Tuning an antibody against a Telluribacter response regulator

The target was a response regulator from Telluribacter, possibly just one domain of it: MIKNCLLIDDDIEDNFLFASALQEVAPSMVLDIEDSSVRALKRLQQDHQYCPELIFLDLNMPVLDGKECLVELRKIERFKKVPIIIYSTSSYKKDIVETEQLGSSGYIIKPSGYKEIVAKLREALYSFSGTDTKNTMDAGSI

The starting binder was an antibody Fv, with a heavy chain (HC) and a light chain (LC): VH: DVQLQESGPSLVKPSQTLSLTCSVTGDSITKKINSWIRKFPGNRLEYMGFVFYDEDTFYNPSLKSRISITRDTSKNQYYLDLNSVTTEDTATYYCANGTIAYWGQGTLVTVSA VL: DIVLTQSPATLSVTPGNSVSLSCRASQSSTNFFHWYQQKSHESPRLLIKYVATLESGIPSRFSGSGSGTDFTLSINSVETEDFGMYFCQQHDPFLLTFGGGTKLEIK

Here is the predicted structure of the unmutated complex.
């Protein structure tokens, strides 16, 4: 069972909604939020005791965007098989295809309604719960 | 810069409806969470609720039967209605974005006979 | 529901000295935990987000730490402009909940 996850997203409103929805879906889940991809990457590279079991990653971030961050995360040996789910407002097919090629484990288009956020998170946690193999989450959501 | 400004009555009688307006400049309310907070005498803060950009609302359960938050995107304004007020509703009322990173100046509303 | 207990209620300090303000949660939650400052006749402002991240424009003498249920705001070498109220805030599903505040005042 996944007990902790990391959200990398610089938007404080999106982070509030995500935290609310996650606590509804998995109240015992430990959520960590990093609002800077640069700071997140440095922490993950330097703190070998910090082992998120699931990562949600926004695409549009300053300095180091989500695609660049994904590339760097997959260079870290202990994160080669950790699920990384893109969580983005972008519905462009190009972004979905490119992030999959860069090593994402799934793609969620940020819903415009709170109940849909809950549903997407419940689905994602179910898909990666208790599996030792990479699951591909289809980018066709919303 | 985003600016939020509360307006409305400073005195309301018990049992009436308290109605406040938040006017927002410097950004559109259309794609934002819009919230109301109040600060009681004695410095206690209470998050009252918000309206989501798809018009769904979420209210503090302690206020749910009495509170309404609505908006008018053409005026870039959103509103608080609090029904059936008592003296316990005397507070400084703030509008804020949903995560309360940006606050209005606040308006003191006194409920008394 | 999460209850935040701030201590002390009032903290008197001579400028130049360092202080720590405590906030204890009744149960664990996320790191969506923030510190706010409110000076007299002003609106609250965000100081520290996500436990330890300084908001843009906040002096580096402010720092935050903690995890689980115990959180601390530290001010290294307090300045005269730092006096006022300090509130912690925690995510509580669909809501934000606040501590009762700590008044930082001149000794």
């Amino acid at each position: 069972m996944i007990k902790n996850c990391l959200l990398i997203d610089d938007d404080i409103e999106d982070n509030f909604l995500f935290a609310s929805a996650l606590q509804e879906v998995a109240p015992s889940m430990v959520l960590d939020i990093e609002d800077s991809s640069v700071r997140a990457l440095k922490r993950l590279q330097q703190d070998h005791q910090y082992c998120p079991e699931l990562i949600f990653l926004d695409l549009n971030m300053p300095v180091l965007d989500g695609k660049e961050c994904l590339v760097e995360l997959r260079k870290i040996e202990r994160f080669k098989k950790v699920p990384i789910i893109i969580y983005s407002t972008s519905s462009y097919k190009k972004d979905i295809v490119e992030t999959e090629q860069l090593g994402s484990s799934g793609y969620i288009i940020k819903p415009s309604g709170y109940k849909e956020i809950v549903a997407k998170l419940r689905e994602a946690l179910y898909s990666f719960s208790g599996t030792d193999t990479k699951n591909t989450m289809d980018a066709g959501s919303i | 810069d985003v600016q939020l400004q509360e307006s409305g009555p400073s005195l309301v009688k018990p049992s009436q409806t308290l109605s406040l307006t938040c006017s927002v400049t410097g950004d559109s309310i259309t794609k934002k969470i819009n919230s109301w907070i109040r600060k009681f005498p004695g410095n206690r803060l209470e998050y009252m609720g918000f309206v989501f950009y798809d018009e769904d609302t979420f209210y503090n359960p302690s206020l749910k039967s009495r509170i309404s938050i609505t908006r008018d995107t053409s005026k870039n304004q959103y509103y608080l209605d609090l029904n059936s007020v008592t003296t316990e509703d005397t507070a400084t009322y703030y509008c804020a974005n949903g995560t309360i990173a940006y606050w209005g100046q606040g308006t003191l509303v006194t409920v008394s006979a | 529901d999460i209850v935040l207990t701030q201590s002390p209620a009032t903290l008197s300090v001579t400028p130049g000295n360092s202080v720590s303000l405590s906030c204890r949660a009744s149960q664990s939650s996320t790191n969506f935990f923030h510190w706010y400052q409110q000076k007299s006749h002003e609106s609250p402002r965000l100081l520290i987000k996500y436990v330890a991240t300084l908001e843009s424009g906040i002096p580096s003498r402010f720092s935050g730490s903690g995890s689980g249920t115990d959180f601390t705001l530290s001010i290294n070498s307090v300045e005269t402009e730092d006096f006022g109220m300090y509130f912690c805030q925690q995510h509580d599903p669909f809501l934000l909940t606040f501590g009762g505040g700590t008044k930082l005042e001149i000794k």

Numbering runs sequentially along each chain, not by an antibody scheme, and any residue without an HC or LC label belongs to the target. Every structure described here, and every rise, fall or lack of change in binding, was estimated by computation and not measured.

The site centered on a helical stretch from Ile12 to Glu24, where hydrophobic Phe16 and Leu17 lay among polar residues such as Glu13, Asn15, Ser20 and Gln23. On one side were the strand from Leu31 to Ile33 and the loop residue Asp35, and on the other were Ser112 and Tyr114. The HC mainly covered Glu13, Phe16, Leu17 and Ser112, while the LC reached from the helix across to the strand. Each step was made on the working design, the best one up to that point, and compared with it.

The first step was HC Gly98→Asn / LC Thr53→Ser. The glycine, in CDR-H3, only grazed Glu13, and the threonine, in CDR-L2, only grazed Asp35 and Arg39. Together the replacements were predicted to boost binding, and both entered the working design. HC Asn98 packed against Glu13 and made a backbone hydrogen bond to it, a bond that neighboring HC Thr99 also picked up. LC Ser53 hydrogen-bonded to Asp35 and Arg39. Turning loose contacts with charged residues into hydrogen bonds probably helped, though the credit cannot be divided between the replacements.

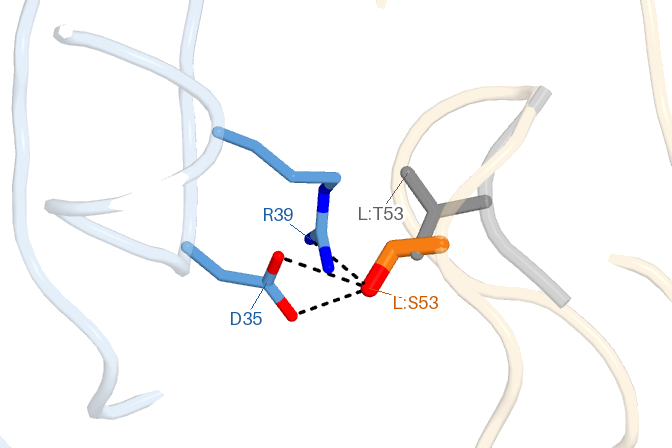
LC Thr53→Ser beside Asp35 and Arg39, with the old side chain in gray, the new one in orange and the target's residues in blue. Each close-up shows one of several predicted models, with close polar atoms joined by dashes; some don't hold up in repeat predictions, and the text doesn't count them.

Next came LC Phe32→Tyr / LC Leu96→Asp. The CDR-L1 phenylalanine lay against Asn15, Phe16 and Ile33, and the CDR-L3 leucine against Phe16. Computed binding stayed about level, so the working design was unchanged. LC Tyr32 kept Phe16 and Ile33 and traded Asn15 for Ala19, whereas LC Asp96 hardly reached Phe16. HC Thr99 now packed on Glu13 without its backbone hydrogen bond. Keeping a ring at LC position 32 may have preserved enough packing, but opposing effects could also have cancelled.

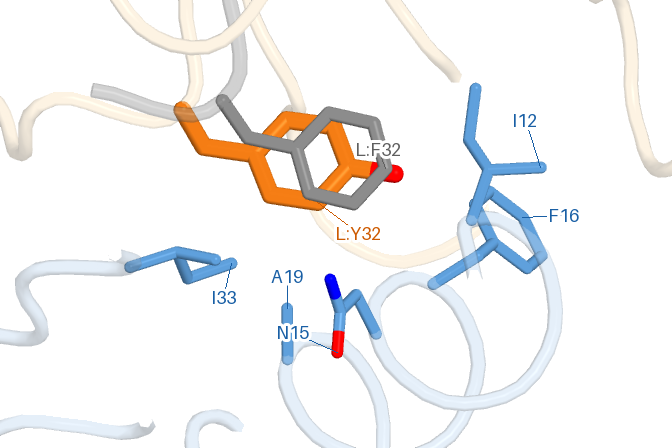
LC Phe32→Tyr with Ile12, Asn15, Phe16, Ala19 and Ile33.

LC Asn31→Lys altered a CDR-L1 residue that rested on Asp32 and Ile33 and hydrogen-bonded to the Ile33 backbone. This was predicted to diminish binding and was dropped. The lysine formed a salt bridge with Asp32 and a backbone-to-backbone hydrogen bond with Leu31, but it lost Ile33 and brought its positive charge close to Arg43. Repulsion and the lost hold on the strand probably outweighed the salt bridge.

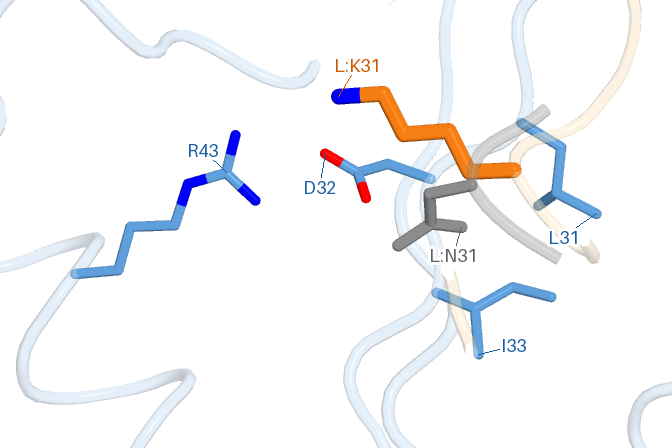
LC Asn31→Lys with Leu31, Asp32, Ile33 and Arg43.

In CDR-H2, HC Tyr53→Arg replaced a ring that leaned on Ser112. Computed binding went up, and the arginine was carried forward. It still packed against Ser112 and added a hydrogen bond to that residue's backbone. A long, flexible hydrogen-bond donor is well suited to reaching an exposed loop backbone, which may explain the gain.

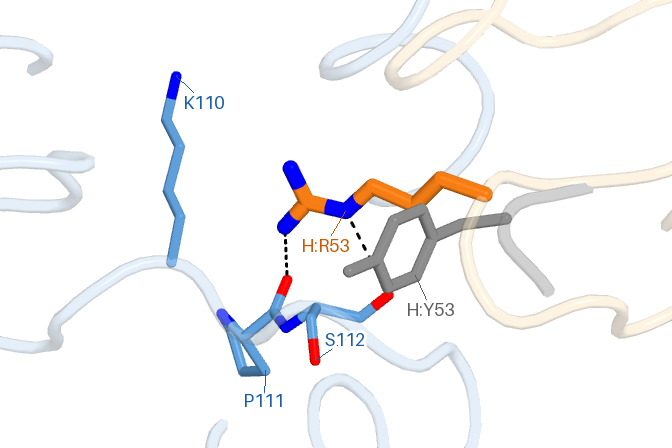
HC Tyr53→Arg near Lys110, Pro111 and Ser112.

The fifth step, LC Asp92→Leu, changed a CDR-L3 residue with no consistent contact with the target. The result was inferior by the score, and the aspartate stayed. The leucine only brushed Gln23. Elsewhere, LC Phe94 gained contact with Phe16 while HC Phe58 lost Tyr114. The leucine may have disturbed the loop while finding little to pack against, but the contacts gave no clear cause.

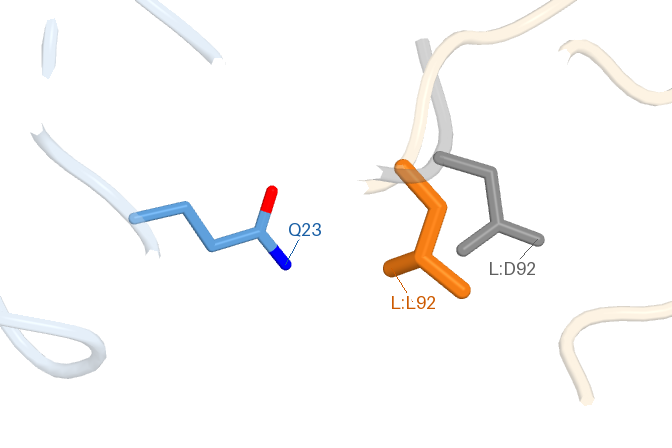
LC Asp92→Leu beside Gln23.

HC Asn98→Val revisited the CDR-H3 residue that packed on Glu13 and made a backbone hydrogen bond to it. The replacement was predicted to be tolerated, with no real gain, and was not adopted. Valine lacked the hydrogen bond but packed against both Glu13 and Phe16, while HC Thr99 shifted from Phe16 to Ile12. Hydrophobic packing apparently made up for the polar contact, so asparagine was not the only workable choice here.

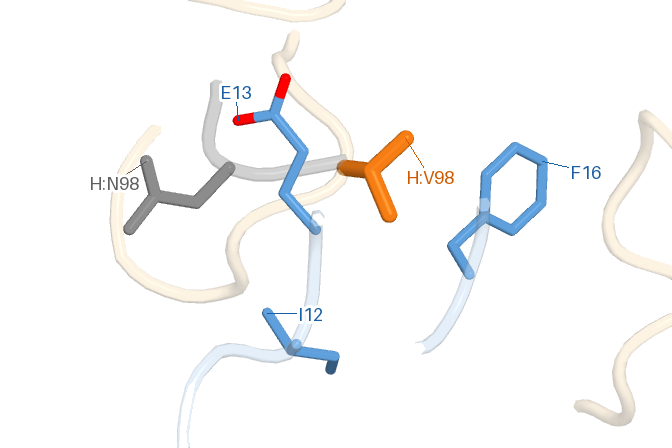
HC Asn98→Val with Ile12, Glu13 and Phe16.

With LC His34→Tyr, a larger ring took the place of a CDR-L1 histidine that sat against Ile12. Computed binding fell sharply, and the histidine was retained. The tyrosine made no lasting contact with the target. LC Asn31 lost both its packing and its hydrogen bond at Ile33, and LC Phe32 left Asn15 while picking up Ala19 and Leu31. The tyrosine was probably too bulky for this spot and displaced CDR-L1 from its seat on the strand.

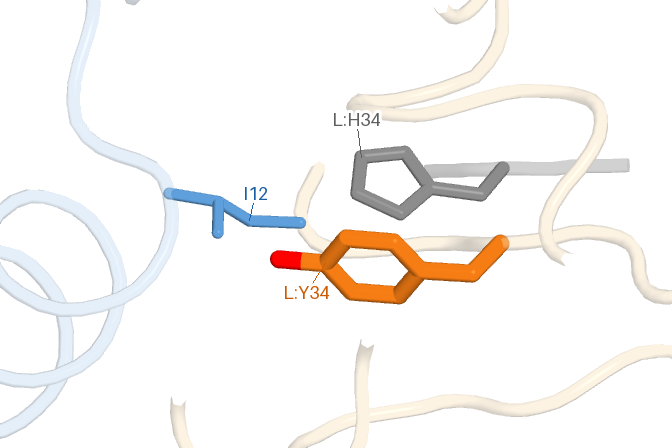
LC His34→Tyr near Ile12.

LC Tyr50→Phe removed the hydroxyl from a CDR-L2 residue that hydrogen-bonded to Asn15 and packed on Ile33 and Asp35. The change was predicted to be damaging and was set aside. Phenylalanine touched Ile12, Asn15, Ile33 and Asp35, but the hydrogen bond was gone, and HC Phe58 also lost Tyr114. Broader packing did not seem to compensate for leaving the Asn15 amide without its partner.

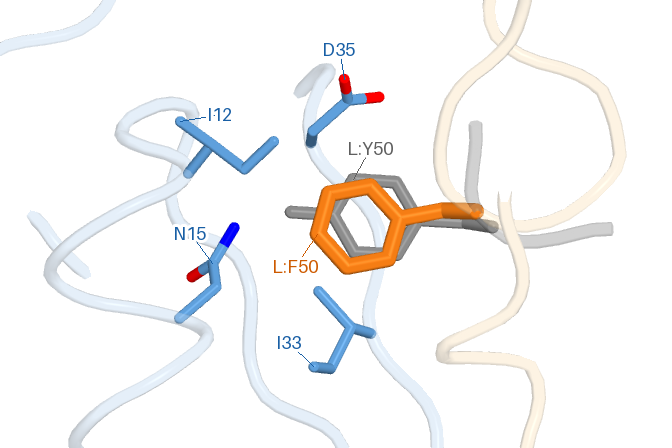
LC Tyr50→Phe with Ile12, Asn15, Ile33 and Asp35.

The ninth step was LC Ser29→Val. This CDR-L1 serine had hydrogen-bonded to Gln23 in the starting model, but in the working design it made only glancing contact with Leu31. Computed binding went down, so serine remained. The valine found no stable contact, and LC Asn31 no longer packed on Ile33. A branched side chain may have changed the loop's shape, although the evidence for that was thin.

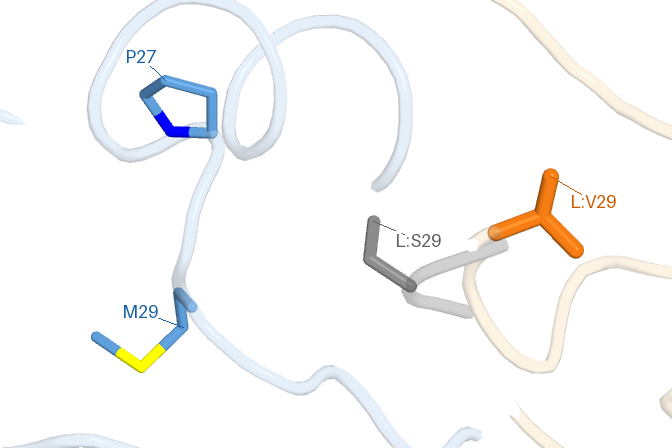
LC Ser29→Val near Pro27 and Met29.

HC Lys32→Arg / LC Phe94→Leu acted at opposite ends of the helix. The CDR-H1 lysine packed against Glu13, while the CDR-L3 phenylalanine touched Ser20 and Tyr114 and made a backbone hydrogen bond to Ser20. The pair was predicted to be advantageous and became part of the working design. HC Arg32 formed salt bridges with Asp11 and Glu13. LC Leu94 kept Ser20 and Tyr114 and added Phe16, while LC Pro93 took over the backbone hydrogen bond and packed on Ser20 and Glu24. In exchange, HC Arg53 stopped packing on Ser112, HC Phe58 left Tyr114, and LC Ser53 lost its bond to Asp35. Arginine's broad charged tip suits neighboring carboxylates, and the smaller leucine may have let CDR-L3 settle closer, but neither was tested alone.

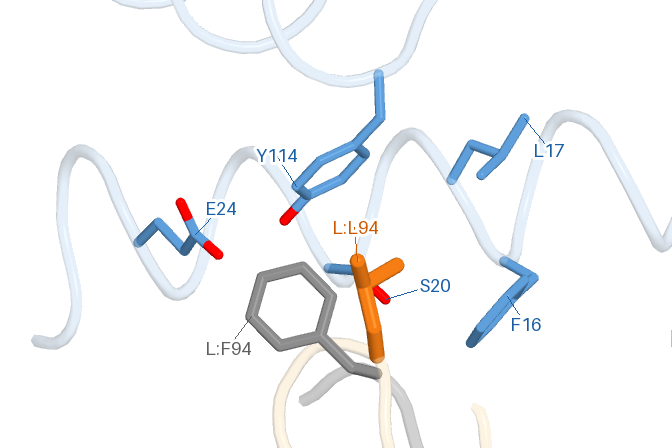
LC Phe94→Leu with Phe16, Leu17, Ser20, Glu24 and Tyr114.

LC Asp92→His returned to the CDR-L3 aspartate, which now just skimmed Gln23. The design was essentially equal by the score, and the aspartate stayed. Histidine packed against Gln23, but LC Pro93 gave up its own contact there and HC Phe50 lost Phe16, so gains and losses may have balanced. Given the earlier leucine result, this position seemed to accept polar residues more readily than a purely hydrophobic one.

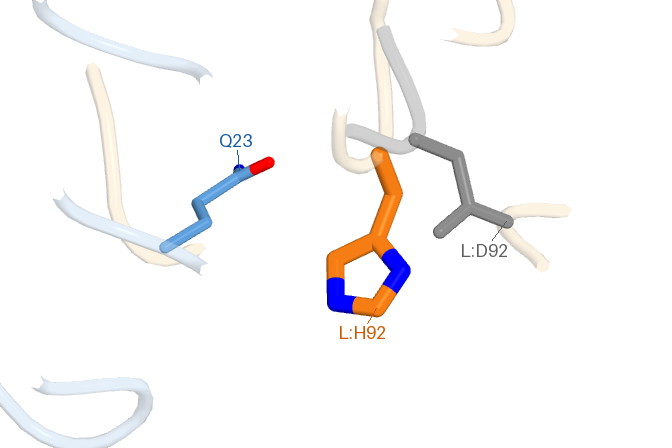
LC Asp92→His beside Gln23.

The twelfth step was LC Thr30→Ile / LC Asn31→Gln, both in CDR-L1. The threonine rested on Leu31, and the asparagine still packed on Asp32 and Ile33 and bonded to the Ile33 backbone. This combination was predicted to diminish binding and was discarded. LC Ile30 had no consistent contact, and LC Gln31 touched only Leu31. LC Phe32 exchanged Ile12 for Ala19, HC Arg32 lost its salt bridge to Glu13, and LC Pro93 lost Gln23. Losing the strand contacts may have shifted the whole binder, though either replacement could have been responsible.

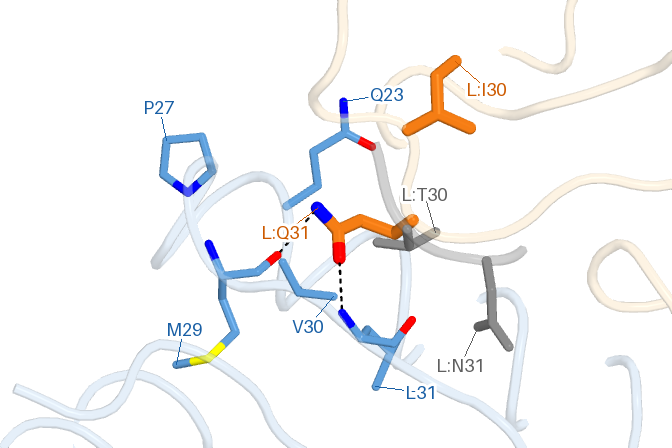
LC Asn31→Gln / LC Thr30→Ile, with the old binder overlaid on the new pose, near Gln23, Pro27, Met29, Val30 and Leu31.

LC Thr30→Ile was then tried alone, again replacing the threonine that lay on Leu31. Computed binding dropped, and the threonine was kept. Isoleucine did pack on Leu31 this time, but LC Phe32 lost Ile12 and Ile33. The larger side chain probably nudged that ring out of place. It was unfavorable even without the glutamine, so the previous decline could not be blamed on the glutamine alone.

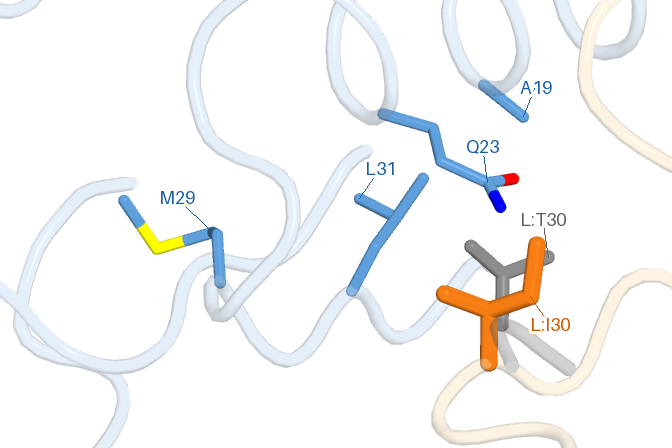
LC Thr30→Ile with Ala19, Gln23, Met29 and Leu31.

In LC Phe32→Leu / LC Leu96→Phe, two positions swapped side chains. The phenylalanine spanned Ile12, Asn15, Phe16 and Ile33, and the leucine touched Phe16. The swap was inferior by the score and was not carried forward. LC Leu32 reached only Ile33, and LC Phe96 simply maintained the Phe16 contact. HC Ile33 lost Phe16 and LC Pro93 lost Glu24, while the backbone hydrogen bond to Ser20 passed back to LC Leu94. Alongside the neutral pair containing LC Tyr32, this suggested that a ring is useful for bridging helix and strand, although LC position 96 changed in both cases.

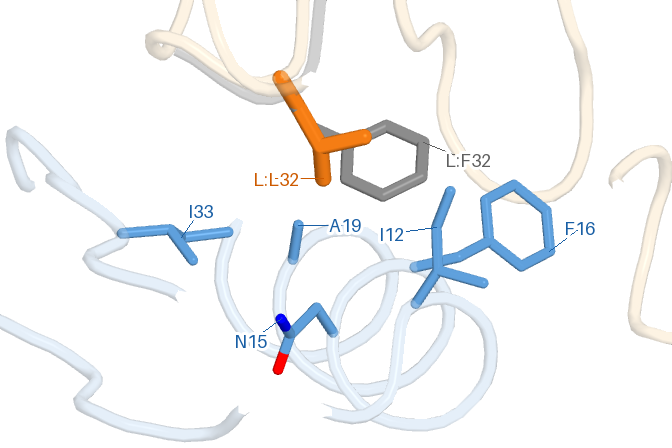
LC Phe32→Leu with Ile12, Asn15, Phe16, Ala19 and Ile33.

The best design overall was the one from the tenth step, carrying HC Lys32→Arg / HC Tyr53→Arg / HC Gly98→Asn / LC Thr53→Ser / LC Phe94→Leu. It was far superior to the start by the score, and its interface was predicted with confidence. HC Arg53 and HC Asn98 were not among that model's steady contacts, so their earlier hydrogen bonds deserve some caution.

Its sequence was: VH: DVQLQESGPSLVKPSQTLSLTCSVTGDSITKRINSWIRKFPGNRLEYMGFVFRDEDTFYNPSLKSRISITRDTSKNQYYLDLNSVTTEDTATYYCANNTIAYWGQGTLVTVSA VL: DIVLTQSPATLSVTPGNSVSLSCRASQSSTNFFHWYQQKSHESPRLLIKYVASLESGIPSRFSGSGSGTDFTLSINSVETEDFGMYFCQQHDPLLLTFGGGTKLEIK

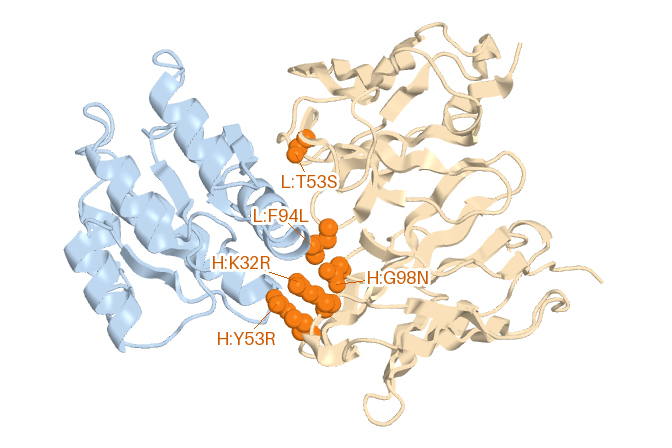
The whole final complex, with the target in pale blue, the binder in pale orange and the side chains that differ from the start as orange spheres.

Taken together, the predictions favored a hydrophobic cover for Phe16 and Leu17, supplied by HC Ile33, HC Phe50, HC Phe52, LC Leu94 and LC Leu96, with an aromatic ring at LC position 32 linking the helix to Ile33. The acidic residues were met by positive charges, with HC Arg32 facing Asp11 and Glu13 and LC Lys49 facing Asp35. Around this core, the favored designs had well-placed hydrogen bonds: HC Ile33 and HC Thr99 to Glu13 through the backbone, LC Tyr50 to Asn15, LC Asn31 to the Ile33 backbone, LC Ser53 to Arg39, and LC His91 to Ser20 and Gln23.

The predictions argued against bulkier residues at LC positions 29, 30 and 34, most strongly tyrosine at 34. They also disfavored lysine at LC position 31, near Arg43, as well as leucine at LC position 92 and removal of the LC Tyr50 hydroxyl. In these models, a new contact was a poor trade whenever it came with a looser hold of CDR-L1 on Ile33.